# Side-chain preferences of a nanobody designed against ribosome-binding factor A

The surface covered by the binder lay across helices and an adjoining glycine-rich loop of ribosome-binding factor A from the Parcubacteria group. It was a largely basic patch, but it also presented an aspartate, a tyrosine, aliphatic side chains and exposed backbone. All structures and outcomes described here were computed, and none was measured in an assay.

Target sequence: MNDSRRQNKVAEAIAHQAGEFLVRYVRGGGALITVTHADIAPDLKQVTIFVSVLPKTLEEKTLKALKRLRTDFHDYLKAKTVLRNVPTVDFAIDLGEHNRQRIDELTRKDITRGDSYTRKP

Starting nanobody sequence: QVQLVESGGGLVQAGGSLRLSCAASGRSVSRMNTAWFRQAPGKEREFVAAVDVLETTTYADSVKGRFTISRDNAKNTVFLQMNSLKPEDTAVYYCAATPLSGPLSRPESLDYWGQGTQVTVSS

The predicted pose of the binder on its target:
Amino acid sequence: MNDSRRQNKVAEAIAHQAGEFLVRYVRGGGALITVTHADIAPDLKQVTIFVSVLPKTLEEKTLKALKRLRTDFHDYLKAKTVLRNVPTVDFAIDLGEHNRQRIDELTRKDITRGDSYTRKP
Amino acid sequence: QVQLVESGGGLVQAGGSLRLSCAASGRSVSRMNTAWFRQAPGKEREFVAAVDVLETTTYADSVKGRFTISRDNAKNTVFLQMNSLKPEDTAVYYCAATPLSGPLSRPESLDYWGQGTQVTVSS
């Protein structure tokens, strides 16, 4: 049974390498791509790299490009880490950032709607 | 190993059009940044156009509005559509590519090069 500290340490190292990989392979093109974290399976065989993309309009295009580069990132990890077995990699959009933006928007609309309903002068 | 082969060059009258092709093998063009360069006799190789992995395009000022770079992932080919050609567009055109990000307008940033195709624009 693997220590949860080892799992977190491995995930953190992979996320750091993903940030360097993106600067080397994907930087440019008008999108700001930030690695927010990585989730690694308990058996250390699979990892998902979560990213945020600005502007949001480039999100789908960027994710498609990152998924095409999964094998390139896997090879990058082989060269950059001492992991005996490099996990299978995937990329995903950080939905936590989506939820924060959505919550902020809904809060602003509630404030605006409340002002509309209060009949204040 | 990545190989790039240009085609589509030739002789054309001023005001005419040509479409250059850069056929790639060994790696998908969707996982590379690809650029076109050109070199006239006695001149340094100059940047023409590029398309990156995010499909963002960049053009030299001298060709902007007349040339269009595009990528066809199914054919593993990058194209350069050249319209409104001028005699000063006469050059050998080279396709070049790299999987790495960086300034695609600099030849030293490109890892793979084709053999070149001659474009001649007569007045």

Residues are numbered sequentially along each chain, not by an antibody scheme. In the starting model, all three of the binder's complementarity-determining regions (CDRs) met the target. R27 and R31 of CDR1 formed salt bridges with target D72. CDR2 reached target V26, G29, K61 and R68, while CDR3 lay along target V23 to R27. Each mutant was made from the best design so far, the incumbent, and compared with it.

## 1. T56Y and S101Y

The mutant combining T56Y in CDR2 with S101Y in CDR3 ranked far worse than the starting design, which remained the incumbent. T56 had hydrogen-bonded to the backbone of target G29, and S101 to that of target V23 and R24. With both small residues replaced by tyrosine, the binder could not be placed reliably. Crowding was plausible, but neither mutation could be blamed individually.

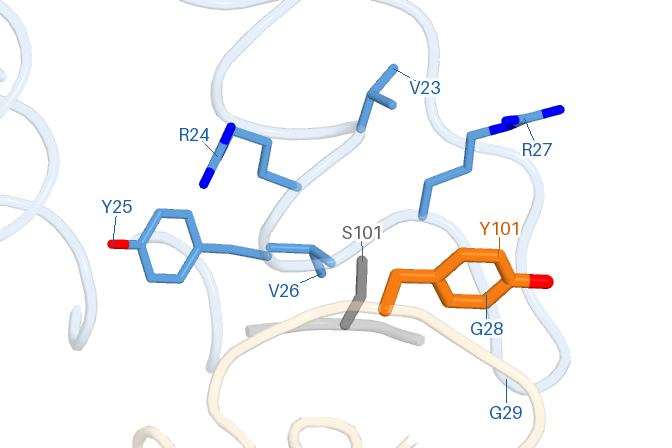
Binder S101Y beside target V23 to G29, with the old side chain in gray, the new one in orange and target residues in blue. Dashes in these pictures mark polar contacts in a single prediction; the text follows the consensus of the predictions, so the two can differ.

## 2. L100F

L100F in CDR3 outperformed the starting design in silico and became the incumbent. Leucine had rested against target Y25, whereas phenylalanine contacted both Y25 and R24. Its broad, flat ring probably offered a better surface to the tyrosine and arginine at this helix end.

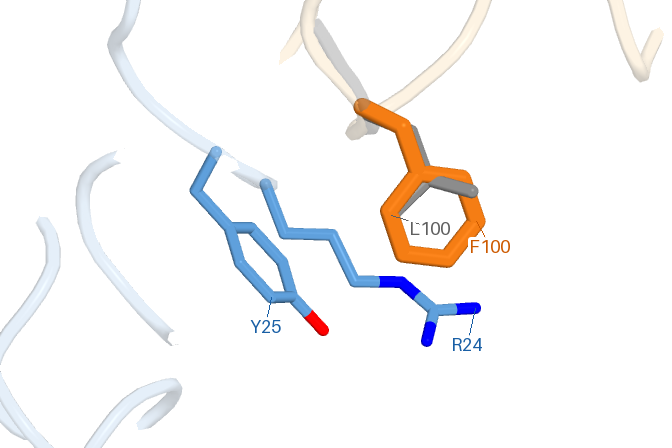
Binder L100F with target R24 and Y25.

## 3. D52N

D52N in CDR2 left the ranking essentially unchanged and was not retained. Aspartate had hydrogen-bonded to the backbone of target G29, while the similarly sized but neutral asparagine only grazed target G28 and G29. Neither the charge nor that bond appeared decisive in this background.

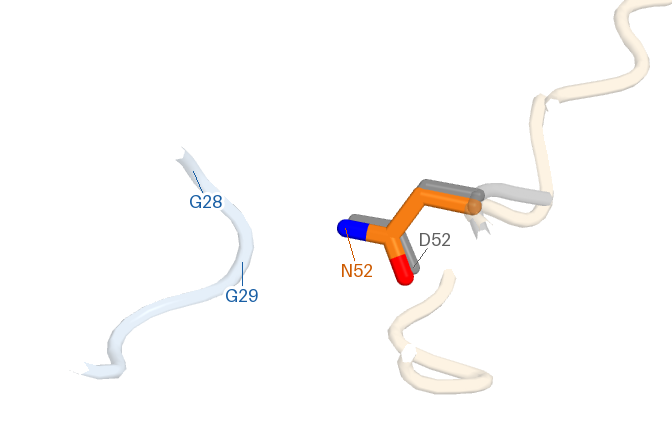
Binder D52N with target G28 and G29.

## 4. S101I

With S101I in CDR3, the modelled interface deteriorated severely, and the mutant was discarded. Serine had hydrogen-bonded to the backbone of target V23 and R24 and lain against target R27; isoleucine gave no dependable arrangement of the complex. A branched side chain without a hydroxyl presumably fitted poorly against these polar backbone groups.

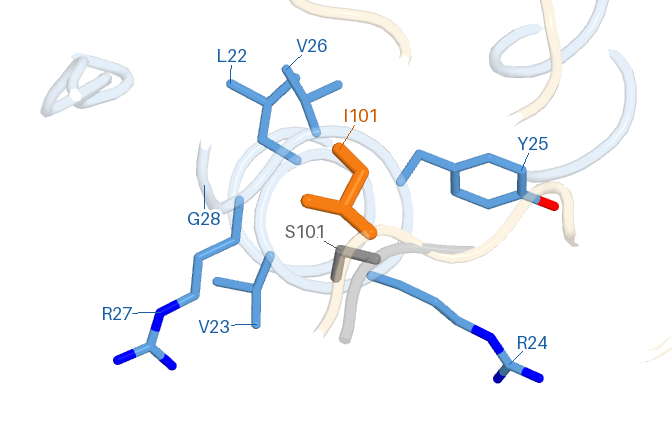
Binder S101I, laid onto the earlier design's pose, with target L22 to G28.

## 5. D52N and F100L

Pairing D52N in CDR2 with the CDR3 reversion F100L gave a mutant that ranked worse, so the incumbent stood. N52 again only brushed target G28 and G29. Since D52N alone had been neutral, the decline pointed to the loss of phenylalanine. Leucine here touched target R24 and Y25, just as F100 had, so the contacts themselves did not explain the difference.

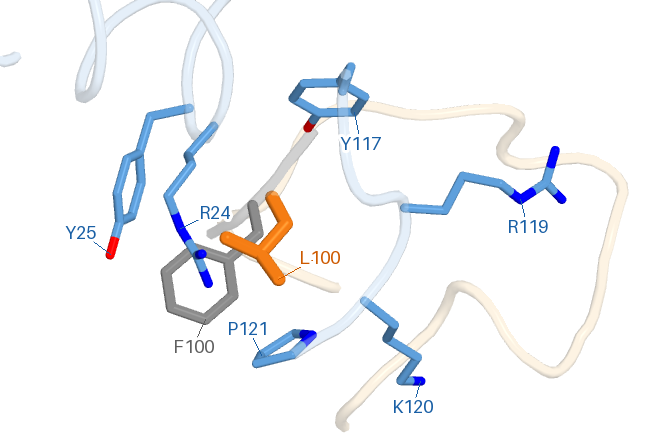
Binder F100L with target R24, Y25 and the C-terminal residues Y117, R119, K120 and P121.

## 6. R27L

The CDR1 mutant R27L underperformed greatly in silico and was dropped. Binder R27 had formed a salt bridge with target D72, and with leucine in its place the binder's position became uncertain. Shorter and uncharged, leucine could not pair with a carboxylate, which suggested that this bridge helped to anchor CDR1.

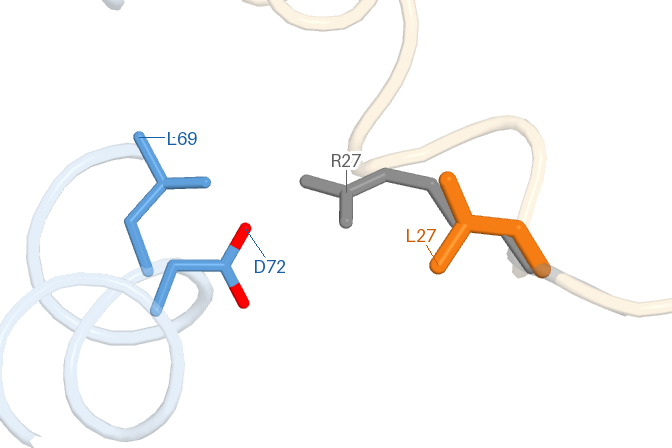
Binder R27L, superimposed on the earlier design's pose, with target L69 and D72.

## 7. R31E

R31E, also in CDR1, ranked far worse than the incumbent. Arginine had lain against target R68 and L69 while bridging to target D72, but no trustworthy complex emerged with glutamate. The charge reversal probably turned attraction to D72 into repulsion, even though the wider patch was basic. R31 was kept.

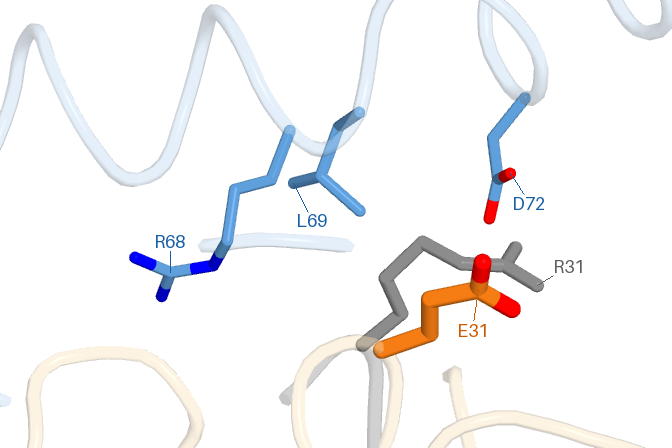
Binder R31E, laid onto the earlier design's pose, with target R68, L69 and D72.

## 8. R31I and L54I

When R31I in CDR1 was combined with L54I in CDR2, the modelled interface deteriorated, and neither was carried forward. I31 preserved contact with target R68 and L69 but lacked the salt bridge to D72. I54 still touched target T62, but lost leucine's contact with V26 and its backbone hydrogen bond to K61. Binder T56 also lost its bond to target G29. The cost could not be apportioned between the mutations.

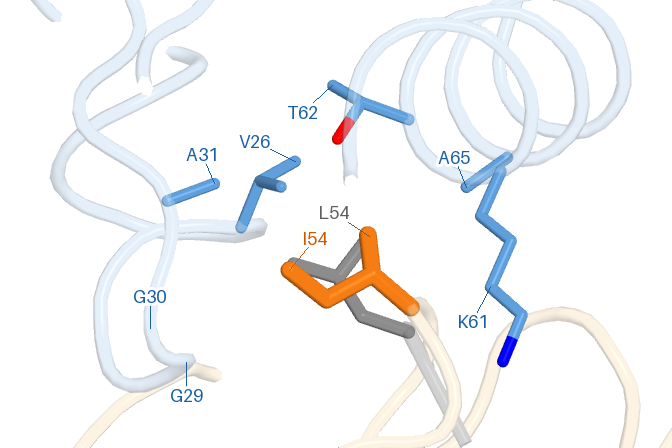
Binder L54I among target residues including V26, K61, T62 and A65.

## 9. S101N

S101N in CDR3 ranked far below the incumbent and was rejected. Whereas serine had bonded to the backbone of target V23 and R24, the asparagine mutant found no well-defined position on the target. Polarity alone therefore seemed insufficient, and the reach and direction of the serine hydroxyl probably mattered.

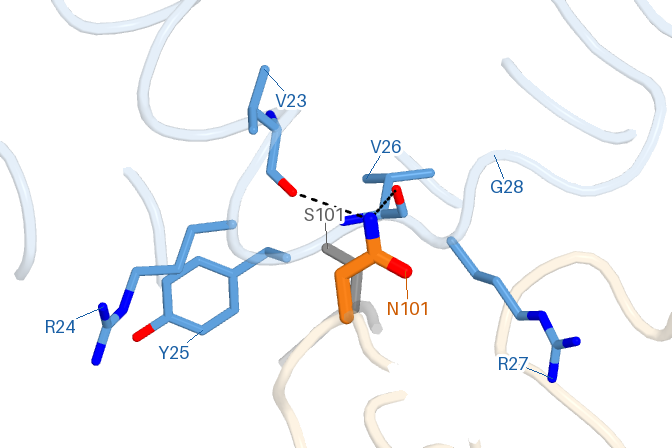
Binder S101N with target V23 to G28.

## 10. F100M

The CDR3 mutant F100M underperformed in silico, leaving phenylalanine in place. Methionine maintained contact with target Y25 but not with R24. Binder P99 and S101 gained contacts with Y25, without making up the deficit. A flexible chain may have covered this site less effectively than a flat ring.

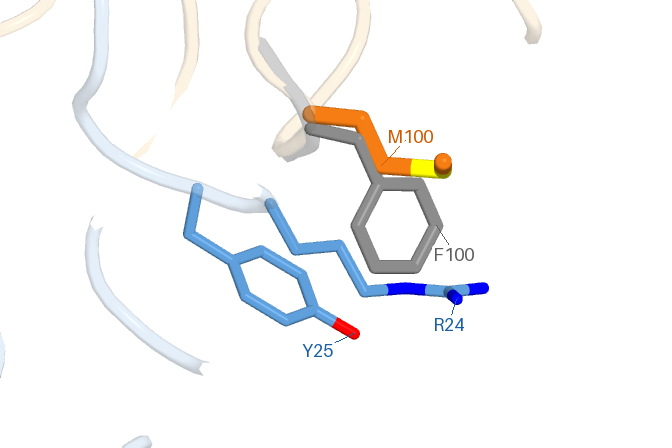
Binder F100M with target R24 and Y25.

## 11. V53I

V53I in CDR2 improved the modelled interface and joined L100F in the incumbent. Residue 53 kept its backbone hydrogen bond to target R68, and the side chain, one carbon larger, now reached target L69. This hydrophobic contact apparently outweighed the loss of the backbone hydrogen bond from binder L54 to target K61.

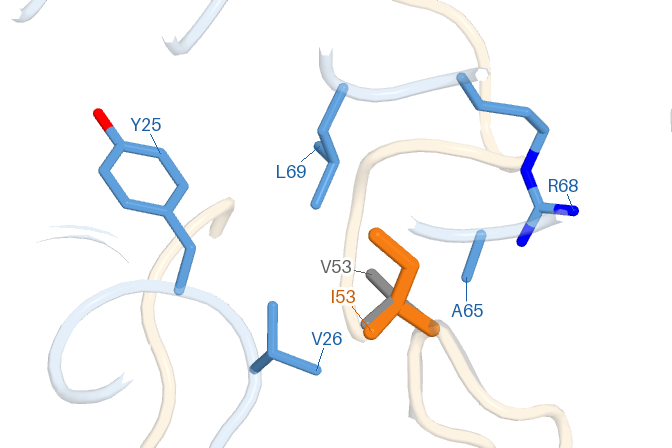
Binder V53I with target Y25, V26, A65, R68 and L69.

## 12. R27L

Repeated in the background carrying I53, R27L ranked far worse and was again discarded. Removing the CDR1 arginine that paired with target D72 once more left the binding mode unresolved. The added hydrophobic contact in CDR2 did not appear to make that salt bridge dispensable.

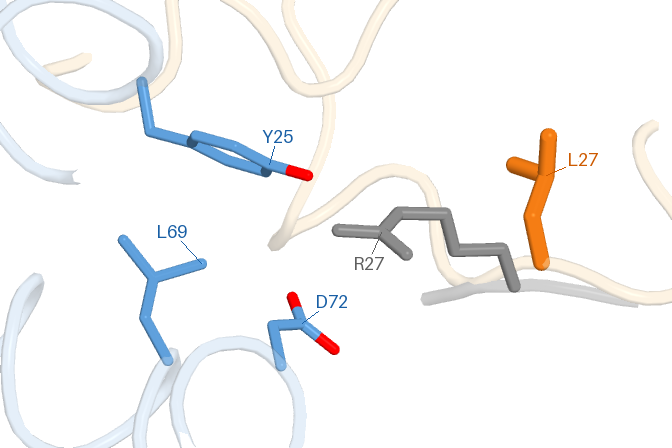
Binder R27L with target Y25, L69 and D72.

## 13. F100R and L110Y

The CDR3 mutations F100R and L110Y together ranked about level with the incumbent, which was retained. R100 contacted target Y25 but not R24, and binder T56 lost its hydrogen bond to target G29. Residue 110 made no persistent target contact as leucine or as tyrosine. These contacts did not explain why the ranking held. Arginine's flat guanidinium group may have stood in for the ring, although compensation by L110Y could not be excluded.

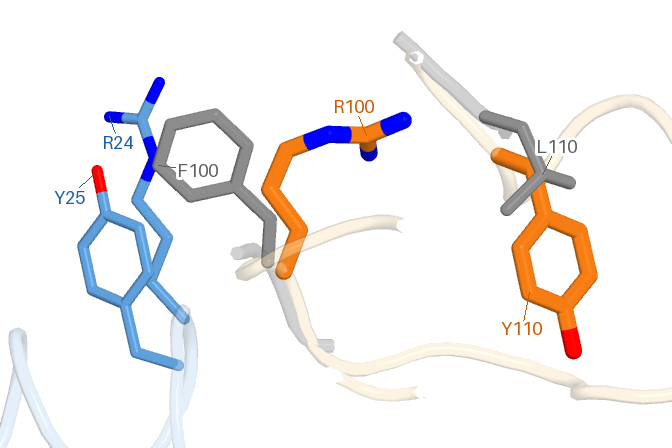
Binder F100R and L110Y with target R24 and Y25.

## 14. S101Y

Introduced alone, S101Y underperformed by a wide margin in silico, and CDR3 kept its serine. The close fit against the backbone of target V23 and R24 gave way to a complex that could not be modelled with confidence, probably because the ring had no room. S101Y was thus damaging by itself in this background, while the effect of T56Y in mutant 1 remained unknown.

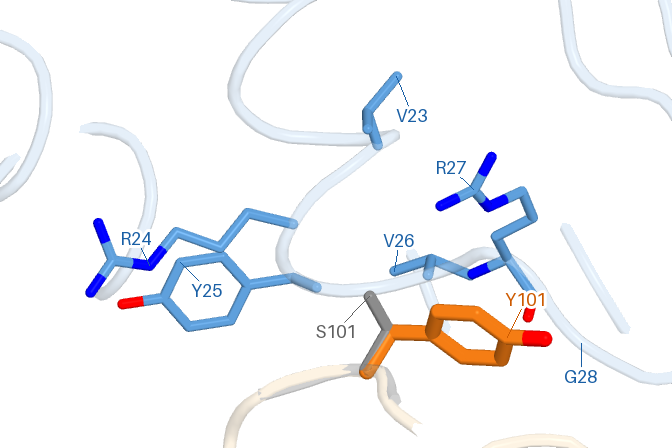
Binder S101Y with target V23 to G28.

## 15. S30D and D52N

The mutant carrying S30D in CDR1 and D52N in CDR2 ranked better, and both mutations entered the incumbent. D30 preserved the backbone hydrogen bond and packing with target R68, and added a salt bridge to it. N52 hydrogen-bonded to the backbone of target G29, where D52 had by this stage only skimmed the loop. Binder S101 also gained contacts with target Y25 and V26. Charge pairing with R68 was a plausible contributor, but S30D was never tested alone, so the gain belonged to the pair.

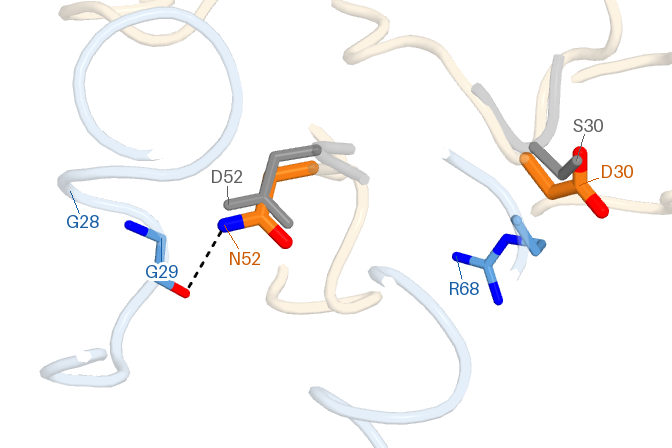
Binder S30D and D52N with target G28, G29 and R68.

## 16. T56L

The modelled interface improved with T56L in CDR2, which was carried forward. Leucine gave up threonine's hydrogen bond to the backbone of target G29 and instead settled against target L58; binder L54 also lost contact with G29. The hydrophobic pairing was apparently worth more than the bond, perhaps because binder N52 already engaged that loop.

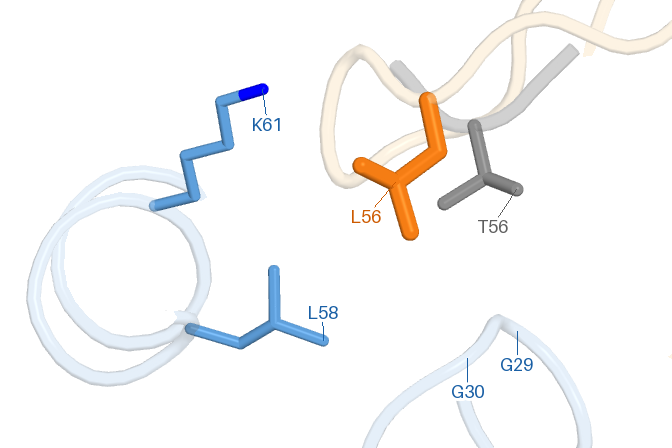
Binder T56L with target G29, G30, L58 and K61.

## 17. L54G

L54G in CDR2 ranked far worse and was not kept. Leucine had rested against target T62, and without its side chain the binder had no reliable placement. Glycine may have both left a gap and loosened the loop that presented binder N52, I53 and L56.

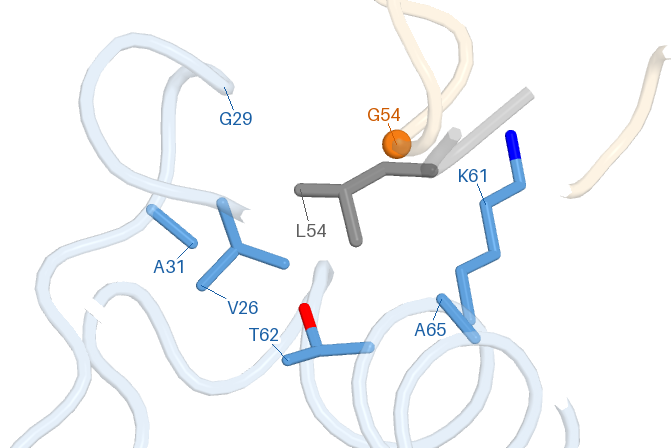
Binder L54G with target V26, G29, A31, K61, T62 and A65.

## 18. S101Q

S101Q in CDR3 underperformed the incumbent in silico and was set aside. Glutamine kept the backbone-to-backbone hydrogen bond with target R24 and the contacts with target Y25, V26 and R27. It also reached target G28 and bonded to its backbone, but serine's side-chain bonds to V23 and R24 were lost. The alternative bond may explain why the penalty was milder than for other replacements here, although the background also differed.

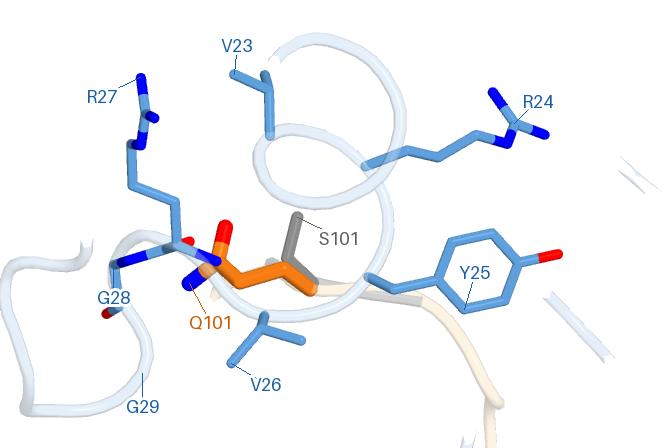
Binder S101Q, with the old binder laid onto the new pose, beside target V23 to G29.

## The resulting design

The best design overall was mutant 16, which carried S30D, D52N, V53I, T56L and L100F. It ranked far better than the starting nanobody, and its interface was predicted with confidence.

Final nanobody sequence: QVQLVESGGGLVQAGGSLRLSCAASGRSVDRMNTAWFRQAPGKEREFVAAVNILELTTYADSVKGRFTISRDNAKNTVFLQMNSLKPEDTAVYYCAATPFSGPLSRPESLDYWGQGTQVTVSS

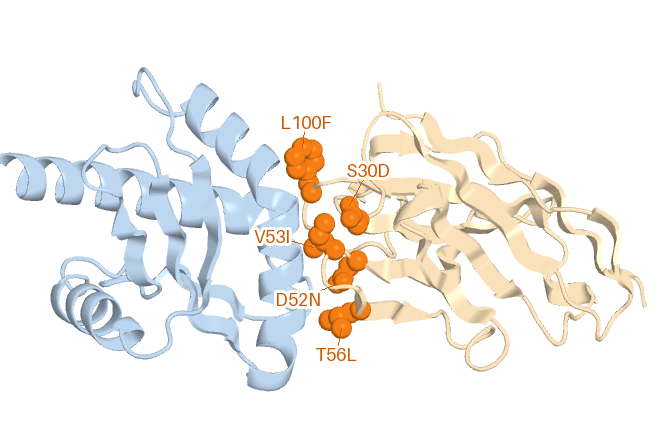
The whole final complex, with the target in pale blue, the binder in pale orange and the side chains that differ from the start as orange spheres.

## What the predictions favored

In CDR1, the predictions favored arginines at binder positions 27 and 31, both paired with target D72. Aspartate at 30, beside target R68, was favored jointly with asparagine at CDR2 position 52, which bonded to the backbone of target G29. The D30 salt bridge was absent from the final model, however, making it less certain than that residue's backbone bond and packing.

Elsewhere in CDR2, predicted binding was best with sizeable aliphatic side chains: isoleucine at 53 against target L69, leucine at 54 against target T62, and leucine at 56 against target L58. In CDR3, position 100 favored phenylalanine over leucine or methionine against target R24 and Y25, with arginine tolerated alongside L110Y. Position 101 favored serine over every alternative tried, probably because its small hydroxyl fitted the target backbone at the helix end.

The changes to avoid, on these predictions, were enlarging binder S101, replacing binder R27 with a hydrophobic residue, reversing the charge of binder R31 and stripping the side chain from binder L54. The preferred binder combined positive charge facing target D72, hydrophobic packing along the same helical stretch, and a flat side chain and a serine beside target R24.